Researcher: The target is a putative phage-like protein from Alphaproteobacteria.

Target sequence: MIDELGLAHARSRIDLAVFNGHLHGYEIKSAADTLGRLPRQLATYMGALQKLTLVVATRHLEAAAAIAPEWCGMTEIVEGPRGGITFTSHRRARVNPGLDPFMLAHLLWHPEAQNLLRARGASNADVNAPRVRLYRVLADEVPVRELAPAIKAAMASRTRWRDHPQPL

Starting binder: MSFKEILRIFSELADLREELKRLEEELAKDPGDEDIRRRIEEVKERIRRTRRRLQDRIEEFNENNPGEQVFMFIQ

Predicted structure:
């Protein structure tokens, strides 16, 4: 499970994330897309997000709503006569009741997770533990209200706004 | 600069990436088709231009909204 979660996390990613009080993911499914990958995508990363909004073309609205949990936000991509697009909110995102602190902690790169535990006074044994145990300790010892801002700070200091090369 | 503008540009980029994928699948079925090859190069150039614009708008948004951070994850 943990290897699957880590590998799946590296392979399937949210399209955009915004941190403005909450870690809020956005997954975009335009008219050209299909929803075939959506259930697997959500299963991979949903537990790591405090909020999630699906941004979907009109033709996908009903099917996406059936796939996504009720706490997910739903925004429709509305195409105008000249091809411009606007957005219509159908449902606001609520806080994810199934947030998994272990999955959330994995948004930190390994050195960032070590640094966070070290800064909090963790033992050398914990800081140098194997990856699975390190993230378990992090998730158990750092409250979400502290973990989420640490993730925001780590992501901001990576100096790139786009997809990062994935550690294996 | 608004987050909705970032979503609009991302939607355009996503459409272009799906078009490229479709064209590459068509080319695999007919590798000698010069019209498909030309279209692929056109779509790739539009992707590069659109991605650069998106990056610039995200950087501008983050600079103007220091309490917020937008992160993009695309292949």
């Amino acid at each position: 499970m943990i290897d699957e979660l880590g590998l799946a996390h590296a392979r399937s990613r949210i399209d955009l994330a915004v941190f403005n009080g909450h870690l809020h993911g956005y997954e975009i499914k335009s008219a050209a897309d299909t929803l075939g990958r959506l259930p697997r995508q959500l299963a991979t990363y949903m537990g790591a997000l405090q909020k999630l909004t699906l941004v979907v073309a009109t033709r996908h609205l009903e099917a996406a709503a059936a796939i996504a949990p009720e706490w997910c936000g739903m925004t429709e991509i509305v195409e105008g006569p000249r091809g411009g697009i606007t957005f219509t909110s159908h449902r606001r995102a609520r806080v994810n009741p199934g947030l998994d602190p272990f999955m959330l902690a994995h948004l930190l790169w390994h050195p960032e997770a070590q640094n966070l535990l070290r800064a909090r006074g963790a033992s050398n044994a914990d800081v140098n533990a194997p990856r699975v145990r390190l993230y378990r300790v992090l998730a158990d010892e750092v409250p979400v209200r502290e973990l989420a801002p640490a993730i925001k700070a780590a992501m901001a200091s990576r100096t790139r706004w786009r997809d990062h090369p994935q550690p294996l | 600069m608004s987050f909705k503008e970032i979503l609009r540009i991302f939607s355009e980029l996503a459409d272009l990436r799906e078009e490229l994928k479709r064209l590459e699948e068509e080319l695999a079925k007919d590798p000698g088709d010069e019209d498909i090859r030309r279209r692929i190069e056109e779509v790739k150039e539009r992707i590069r231009r659109t991605r650069r614009r998106l990056q610039d708008r995200i950087e501008e948004f983050n600079e103007n909204n220091p309490g917020e951070q937008v992160f993009m994850f695309i292949q």

Modeller: Every structure and outcome here is a computed prediction, not a measurement.

Researcher: With the starting binder as the reference, what does Phe10→Asn + Ile58→Phe + Met72→Lys + Gln75→Asp do?

Modeller: It is predicted to impair binding severely. In helix 1, Asn10 keeps the target's Leu16 and Ile28 but loses its Asp15. Positions 58, in helix 2, and 72, in the strand, both leave target Trp161, and Lys72 also loses target Leu16. Terminal Asp75 only grazes the surface. Losing hydrophobic packing may be the cost, though no single change is isolated.

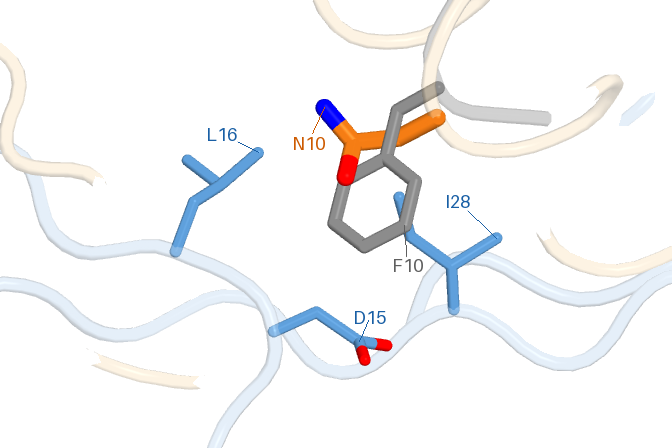
Phe10→Asn, with the old side chain gray, the new one orange, and target Asp15, Leu16 and Ile28 blue. The close-ups each come from a single predicted structure, whose polar contacts are dashed; the discussion ignores those that don't recur across predictions.

Researcher: And Phe10→Met alone?

Modeller: Predicted affinity increases, and this mutant becomes the reference. Methionine lies against the same target residues as the ring did: Asp15, Leu16 and Ile28. The binder's Ile6 and Val70 now reach target Leu16, while its Ile58 and Met72 lose some packing. A flexible hydrophobic chain may let the helix settle more comfortably.

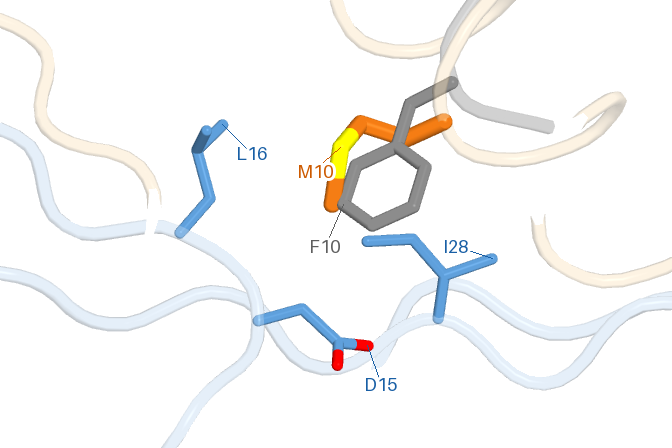
Phe10→Met beside target Asp15, Leu16 and Ile28.

Researcher: What about Phe71→Tyr in the strand?

Modeller: It is predicted to be damaging. Tyrosine keeps the backbone hydrogen bond to target Ala17 and the packing against Met155 and Ala156, and adds target Phe19. Elsewhere, binder Glu68 loses its hydrogen bond to target Asn20, but other contacts appear, so the contacts offer no clear explanation.

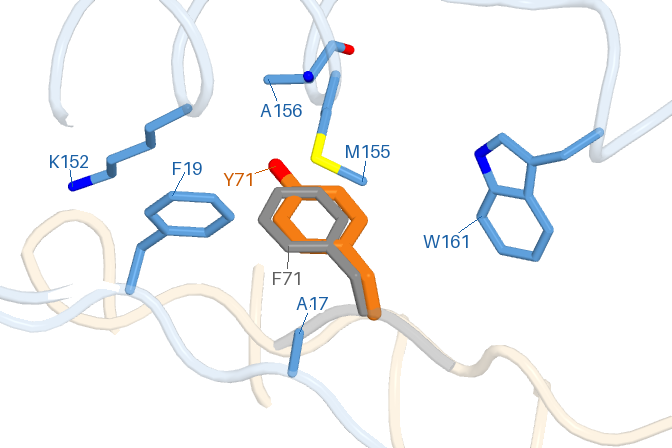
Phe71→Tyr among target Ala17, Phe19, Met155 and Ala156.

Researcher: How does Lys4→Glu + Glu24→Arg, two charge reversals in helix 1, fare?

Modeller: It is predicted to be tolerated, and the reference stays. Position 4 rests on target Phe87 with either charge, perhaps through the side chain's carbon stem. Arg24, previously out of contact as glutamate, hydrogen-bonds to the backbone of target Leu168 without net benefit.

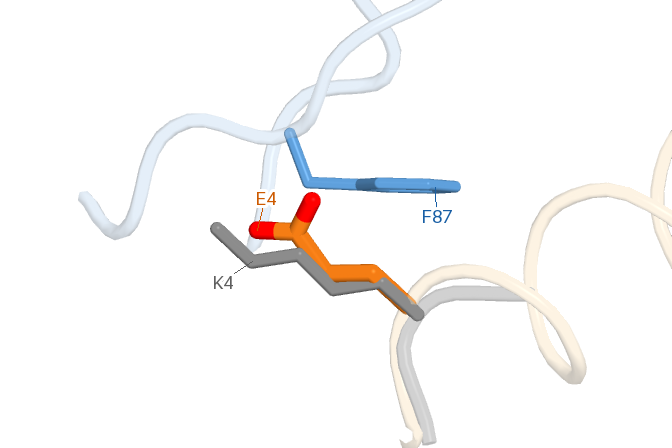
Lys4→Glu next to target Phe87.

Researcher: What happens with Leu7→Pro + Glu59→Pro + Glu68→Leu + Phe73→Leu?

Modeller: Predicted affinity decreases sharply, and the binder cannot be placed reliably. In the reference, Leu7 meets target Phe87, Glu68 bonds to target Asn20, and Phe73 covers a patch including target Ile14 and Met155. Both prolines fall within helices, where their missing backbone NH could disrupt the fold, though the two loop changes may contribute.

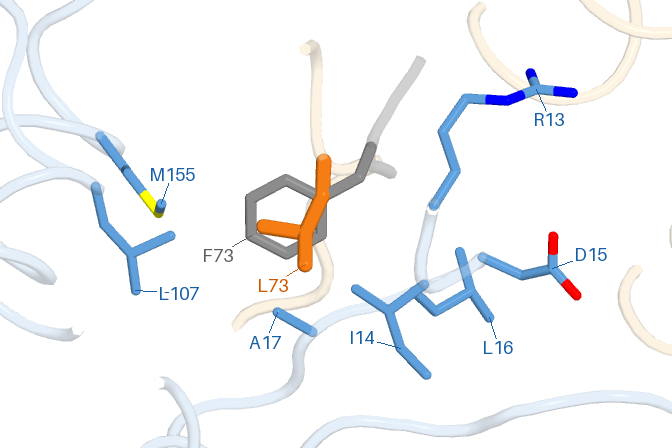
Phe73→Leu with target Arg13, Ile14, Ala17 and Met155.

Researcher: And Glu68→Phe + Gln75→Asp, on either side of the strand?

Modeller: Predicted affinity is essentially unchanged, so neither is kept. Phe68 still leans on target Asn20 but cannot make glutamate's hydrogen bond, suggesting that bond is dispensable. Position 75 only brushes target Arg13, before and after.

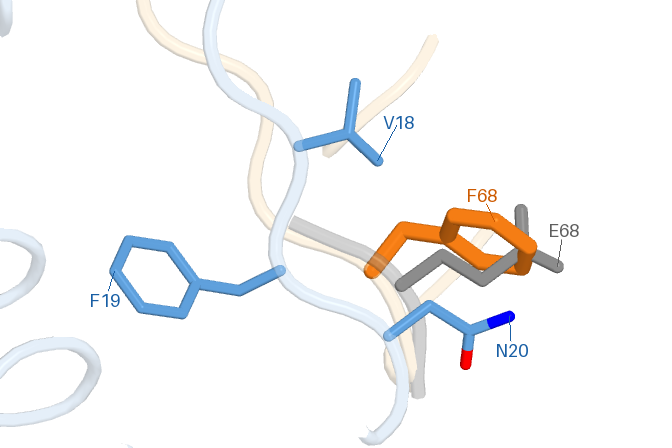
Glu68→Phe near target Val18, Phe19 and Asn20.

Researcher: What of Lys4→Glu + Ala14→Leu + Glu68→Phe + Phe73→Met?

Modeller: This is predicted to improve binding, and all four enter the reference. In helix 1, Leu14 sits against target Ile28, which alanine hardly reached, and Glu4 stays on target Phe87. Phe68 adds target Val18. Met73 keeps its backbone bond to target Asp15 and trades packing on the target's Arg13 for Asp15 and Leu16. The changes at 4 and 68 appeared in neutral mutants, which points toward 14 or 73 without proving either.

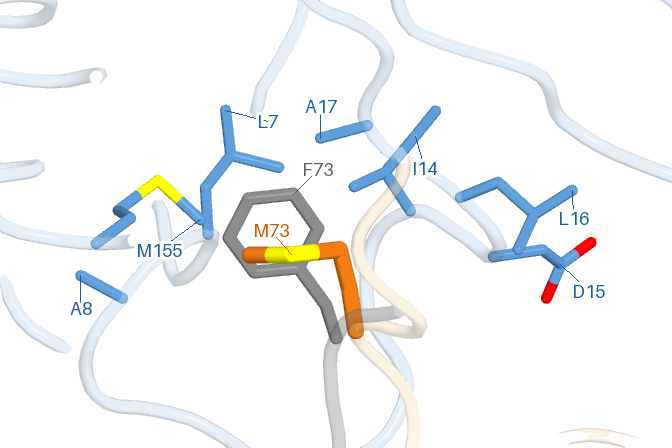
Phe73→Met among target Ile14, Asp15, Leu16, Ala17 and Met155.

Researcher: How does the strand respond to Phe71→Tyr + Met72→Leu?

Modeller: The pair is predicted to be tolerated but is not adopted. Tyr71 retains its backbone pairing and loses target Trp161, while Leu72 firms up a marginal contact with target Leu16. These effects might offset each other.

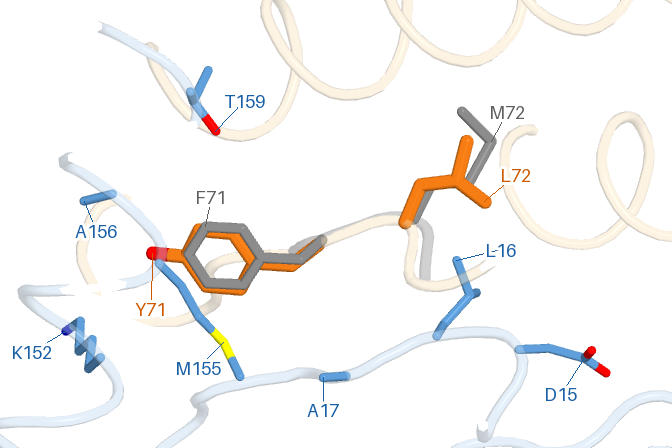
Phe71→Tyr + Met72→Leu with target Leu16, Ala17, Met155 and Ala156.

Researcher: And Arg48→Tyr + Gln55→Leu + Phe71→Tyr + Ile74→Asn?

Modeller: Predicted binding stays about level, leaving the reference in place. Positions 48 and 55, in helix 2, make no lasting target contact either way. Tyr71 exchanges the target's Trp161 for its Phe19. In the tail, Asn74 gains hydrogen bonds to target Asp15, but binder Glu18 loses a salt bridge to target Arg37. Extra hydrogen bonds need not pay, since they replace bonds to water.

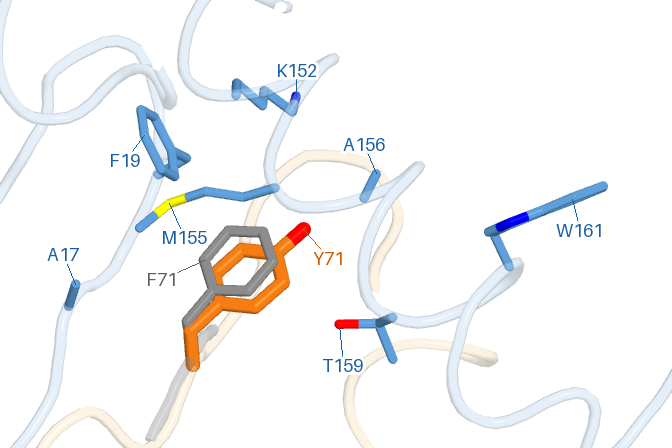
Phe71→Tyr beside target Ala17, Phe19, Met155 and Trp161.

Researcher: What does Ser11→Ile + Gln75→Asp give?

Modeller: It is predicted to be advantageous and becomes the reference. In helix 1, serine only skimmed the surface, whereas isoleucine nestles against the target's hydrophobic Ile77, Ile85 and Phe87. Asp75 replaces glancing contacts with a salt bridge to target Arg13. It lacked that bridge in the earlier neutral mutant, so either change could contribute here.

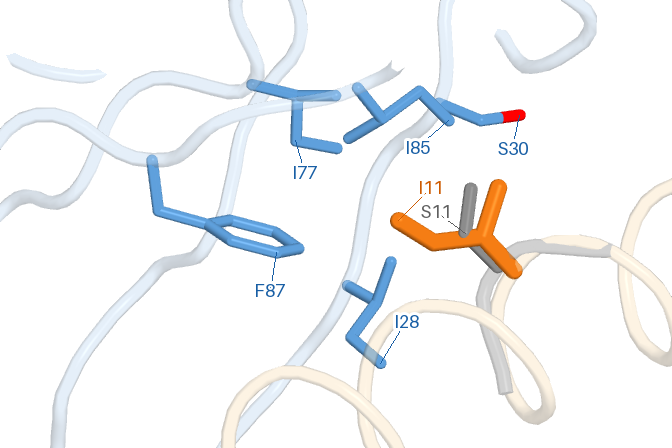
Ser11→Ile with target Ile77, Ile85 and Phe87.

Researcher: What about Glu4→Ser + Leu7→Asn + Glu18→Phe + Glu59→Ile, all in the helices?

Modeller: Predicted affinity decreases. Ser4 and Asn7 still touch target Phe87. Phe18 removes a like-charge pairing with target Asp33 and packs there instead, and Ile59 reaches target Arg162. Those contacts look harmless, but a polar amide at 7 may suit its hydrophobic surroundings poorly.

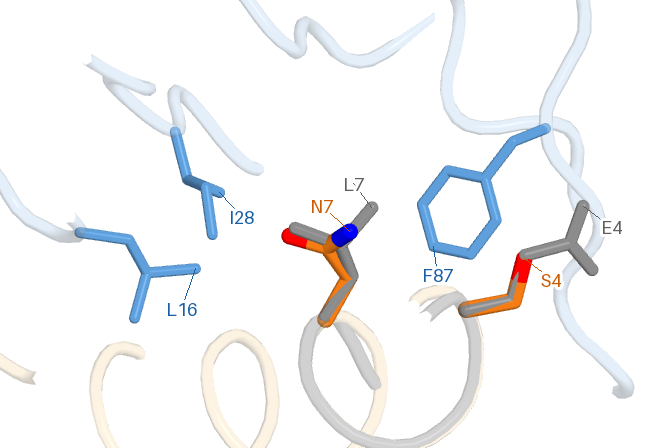
Leu7→Asn + Glu4→Ser near target Leu16, Ile28 and Phe87.

Researcher: And Leu7→Trp by itself?

Modeller: It is predicted to impair binding. Tryptophan keeps target Phe87 and adds Tyr26, Val55 and Thr75, yet binder Phe3 loses target Leu16 and binder Phe68 loses target Val18. The bulky ring may win its own contacts by unsettling the wider fit.

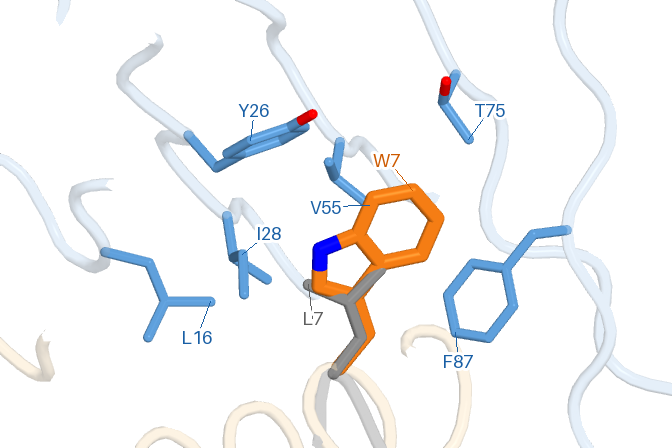
Leu7→Trp among target Tyr26, Val55, Thr75 and Phe87.

Researcher: How does Phe3→Tyr + Glu59→Gln compare?

Modeller: It is predicted to be damaging. Early in helix 1, Phe3 lies across target Leu16, Val18 and Tyr26. Tyrosine hydrogen-bonds to that Tyr26 but gives up the other two. Position 59 loses only a faint touch on target Thr159, so lost packing at 3 seems the likelier cause.

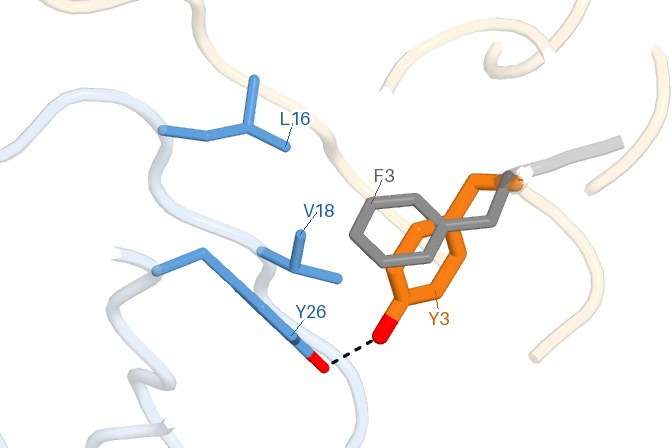
Phe3→Tyr beside target Leu16, Val18 and Tyr26.

Researcher: What follows from Ile6→Val + Met10→Asn + Phe68→Ser + Met72→Tyr?

Modeller: Predicted affinity decreases greatly. Asn10 loses the target's Asp15 and Leu16, keeping only Ile28, and Ser68 drops target Val18 while bonding to Asn20. Val6 and Tyr72 move onto target Leu16 without rescuing the mutant. Both mutants carrying Asn10 fare very badly, hinting that this position needs a hydrophobic side chain, though neither isolates it.

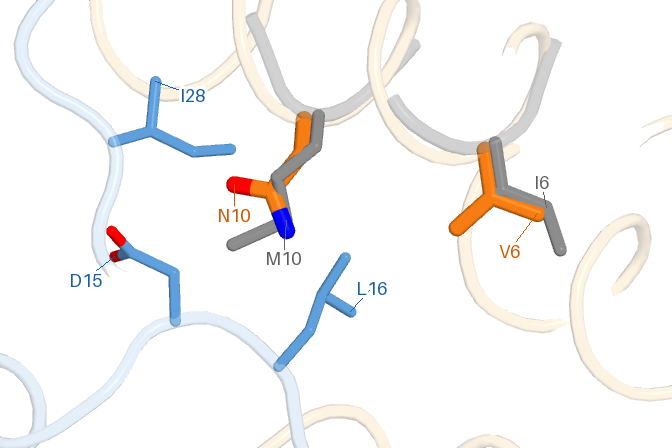
Met10→Asn + Ile6→Val with target Asp15, Leu16 and Ile28.

Researcher: And Glu59→Asp + Phe68→Leu?

Modeller: These are predicted to be tolerated, with no change of reference. Asp59 loses a marginal contact with target Thr159. Leu68 keeps the target's Asn20 but not its Val18, so an aromatic ring in this loop appears optional.

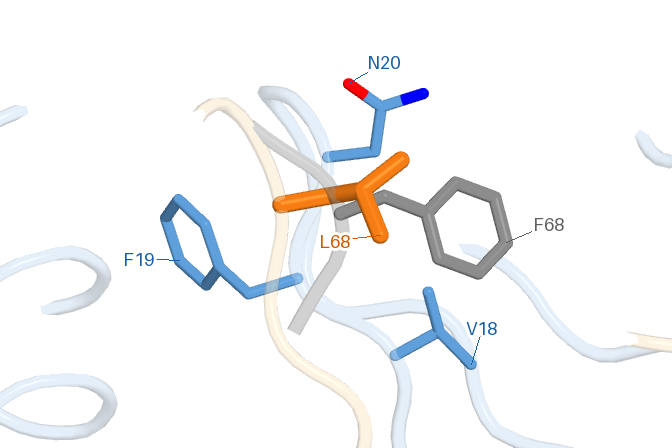
Phe68→Leu near target Val18, Phe19 and Asn20.

Researcher: What about Glu4→Arg + Ile6→Thr + Leu7→Tyr + Pro66→Val?

Modeller: The mutant is predicted to be highly damaging, with no trustworthy bound arrangement to inspect. In the reference, Glu4 and Leu7 rest on target Phe87, while Ile6 and the loop's Pro66 are peripheral. Crowding by Tyr7 would echo the tryptophan result, but any of the four could contribute.

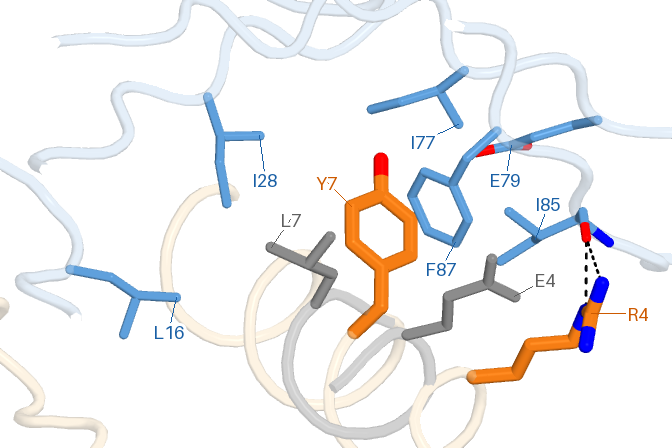
Leu7→Tyr + Glu4→Arg with target Leu16, Ile28, Ile85 and Phe87.

Researcher: Which design comes out best overall?

Modeller: The one carrying Lys4→Glu + Phe10→Met + Ser11→Ile + Ala14→Leu + Glu68→Phe + Phe73→Met + Gln75→Asp. It is predicted to bind far better than the starting binder, with a confidently modelled interface.

Its sequence: MSFEEILRIMIELLDLREELKRLEEELAKDPGDEDIRRRIEEVKERIRRTRRRLQDRIEEFNENNPGFQVFMMID

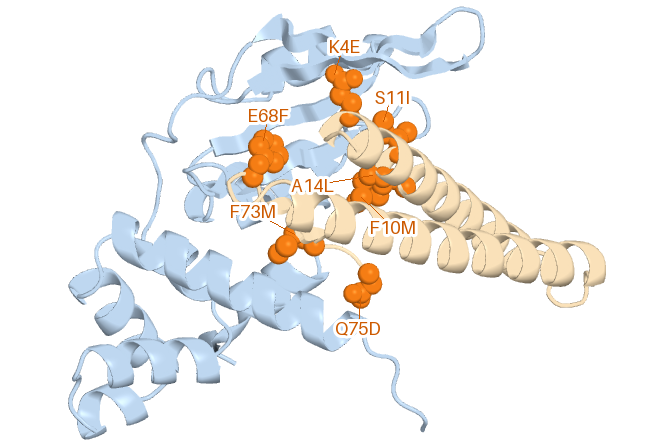
The final complex, with the target pale blue, the binder pale orange and the changed side chains as orange spheres.

Researcher: So what does this target want from a binder?

Modeller: The predictions favor a hydrophobic helix face beside a paired strand. On helix 1, Phe3 covers target Leu16, Val18 and Tyr26, Met10 and Leu14 meet target Ile28, and Leu7 and Ile11 fill the patch around target Phe87. Medium-sized nonpolar chains seem to suit 7, 10, 11 and 14.

The backbones of binder Gln69, Phe71 and Met73 pair with target Phe19, Ala17 and Asp15. Hydrophobic side chains at 71 and 73 reach target Met155, and an acid at 75 can meet target Arg13. Positions 4 and 68 are more permissive.

The predictions argue against tryptophan at 7 and show no benefit from tyrosine at 71. Less certainly, since they come only in combinations, they also disfavor tyrosine at 3 or 7, asparagine at 7 or 10, and proline within the helices.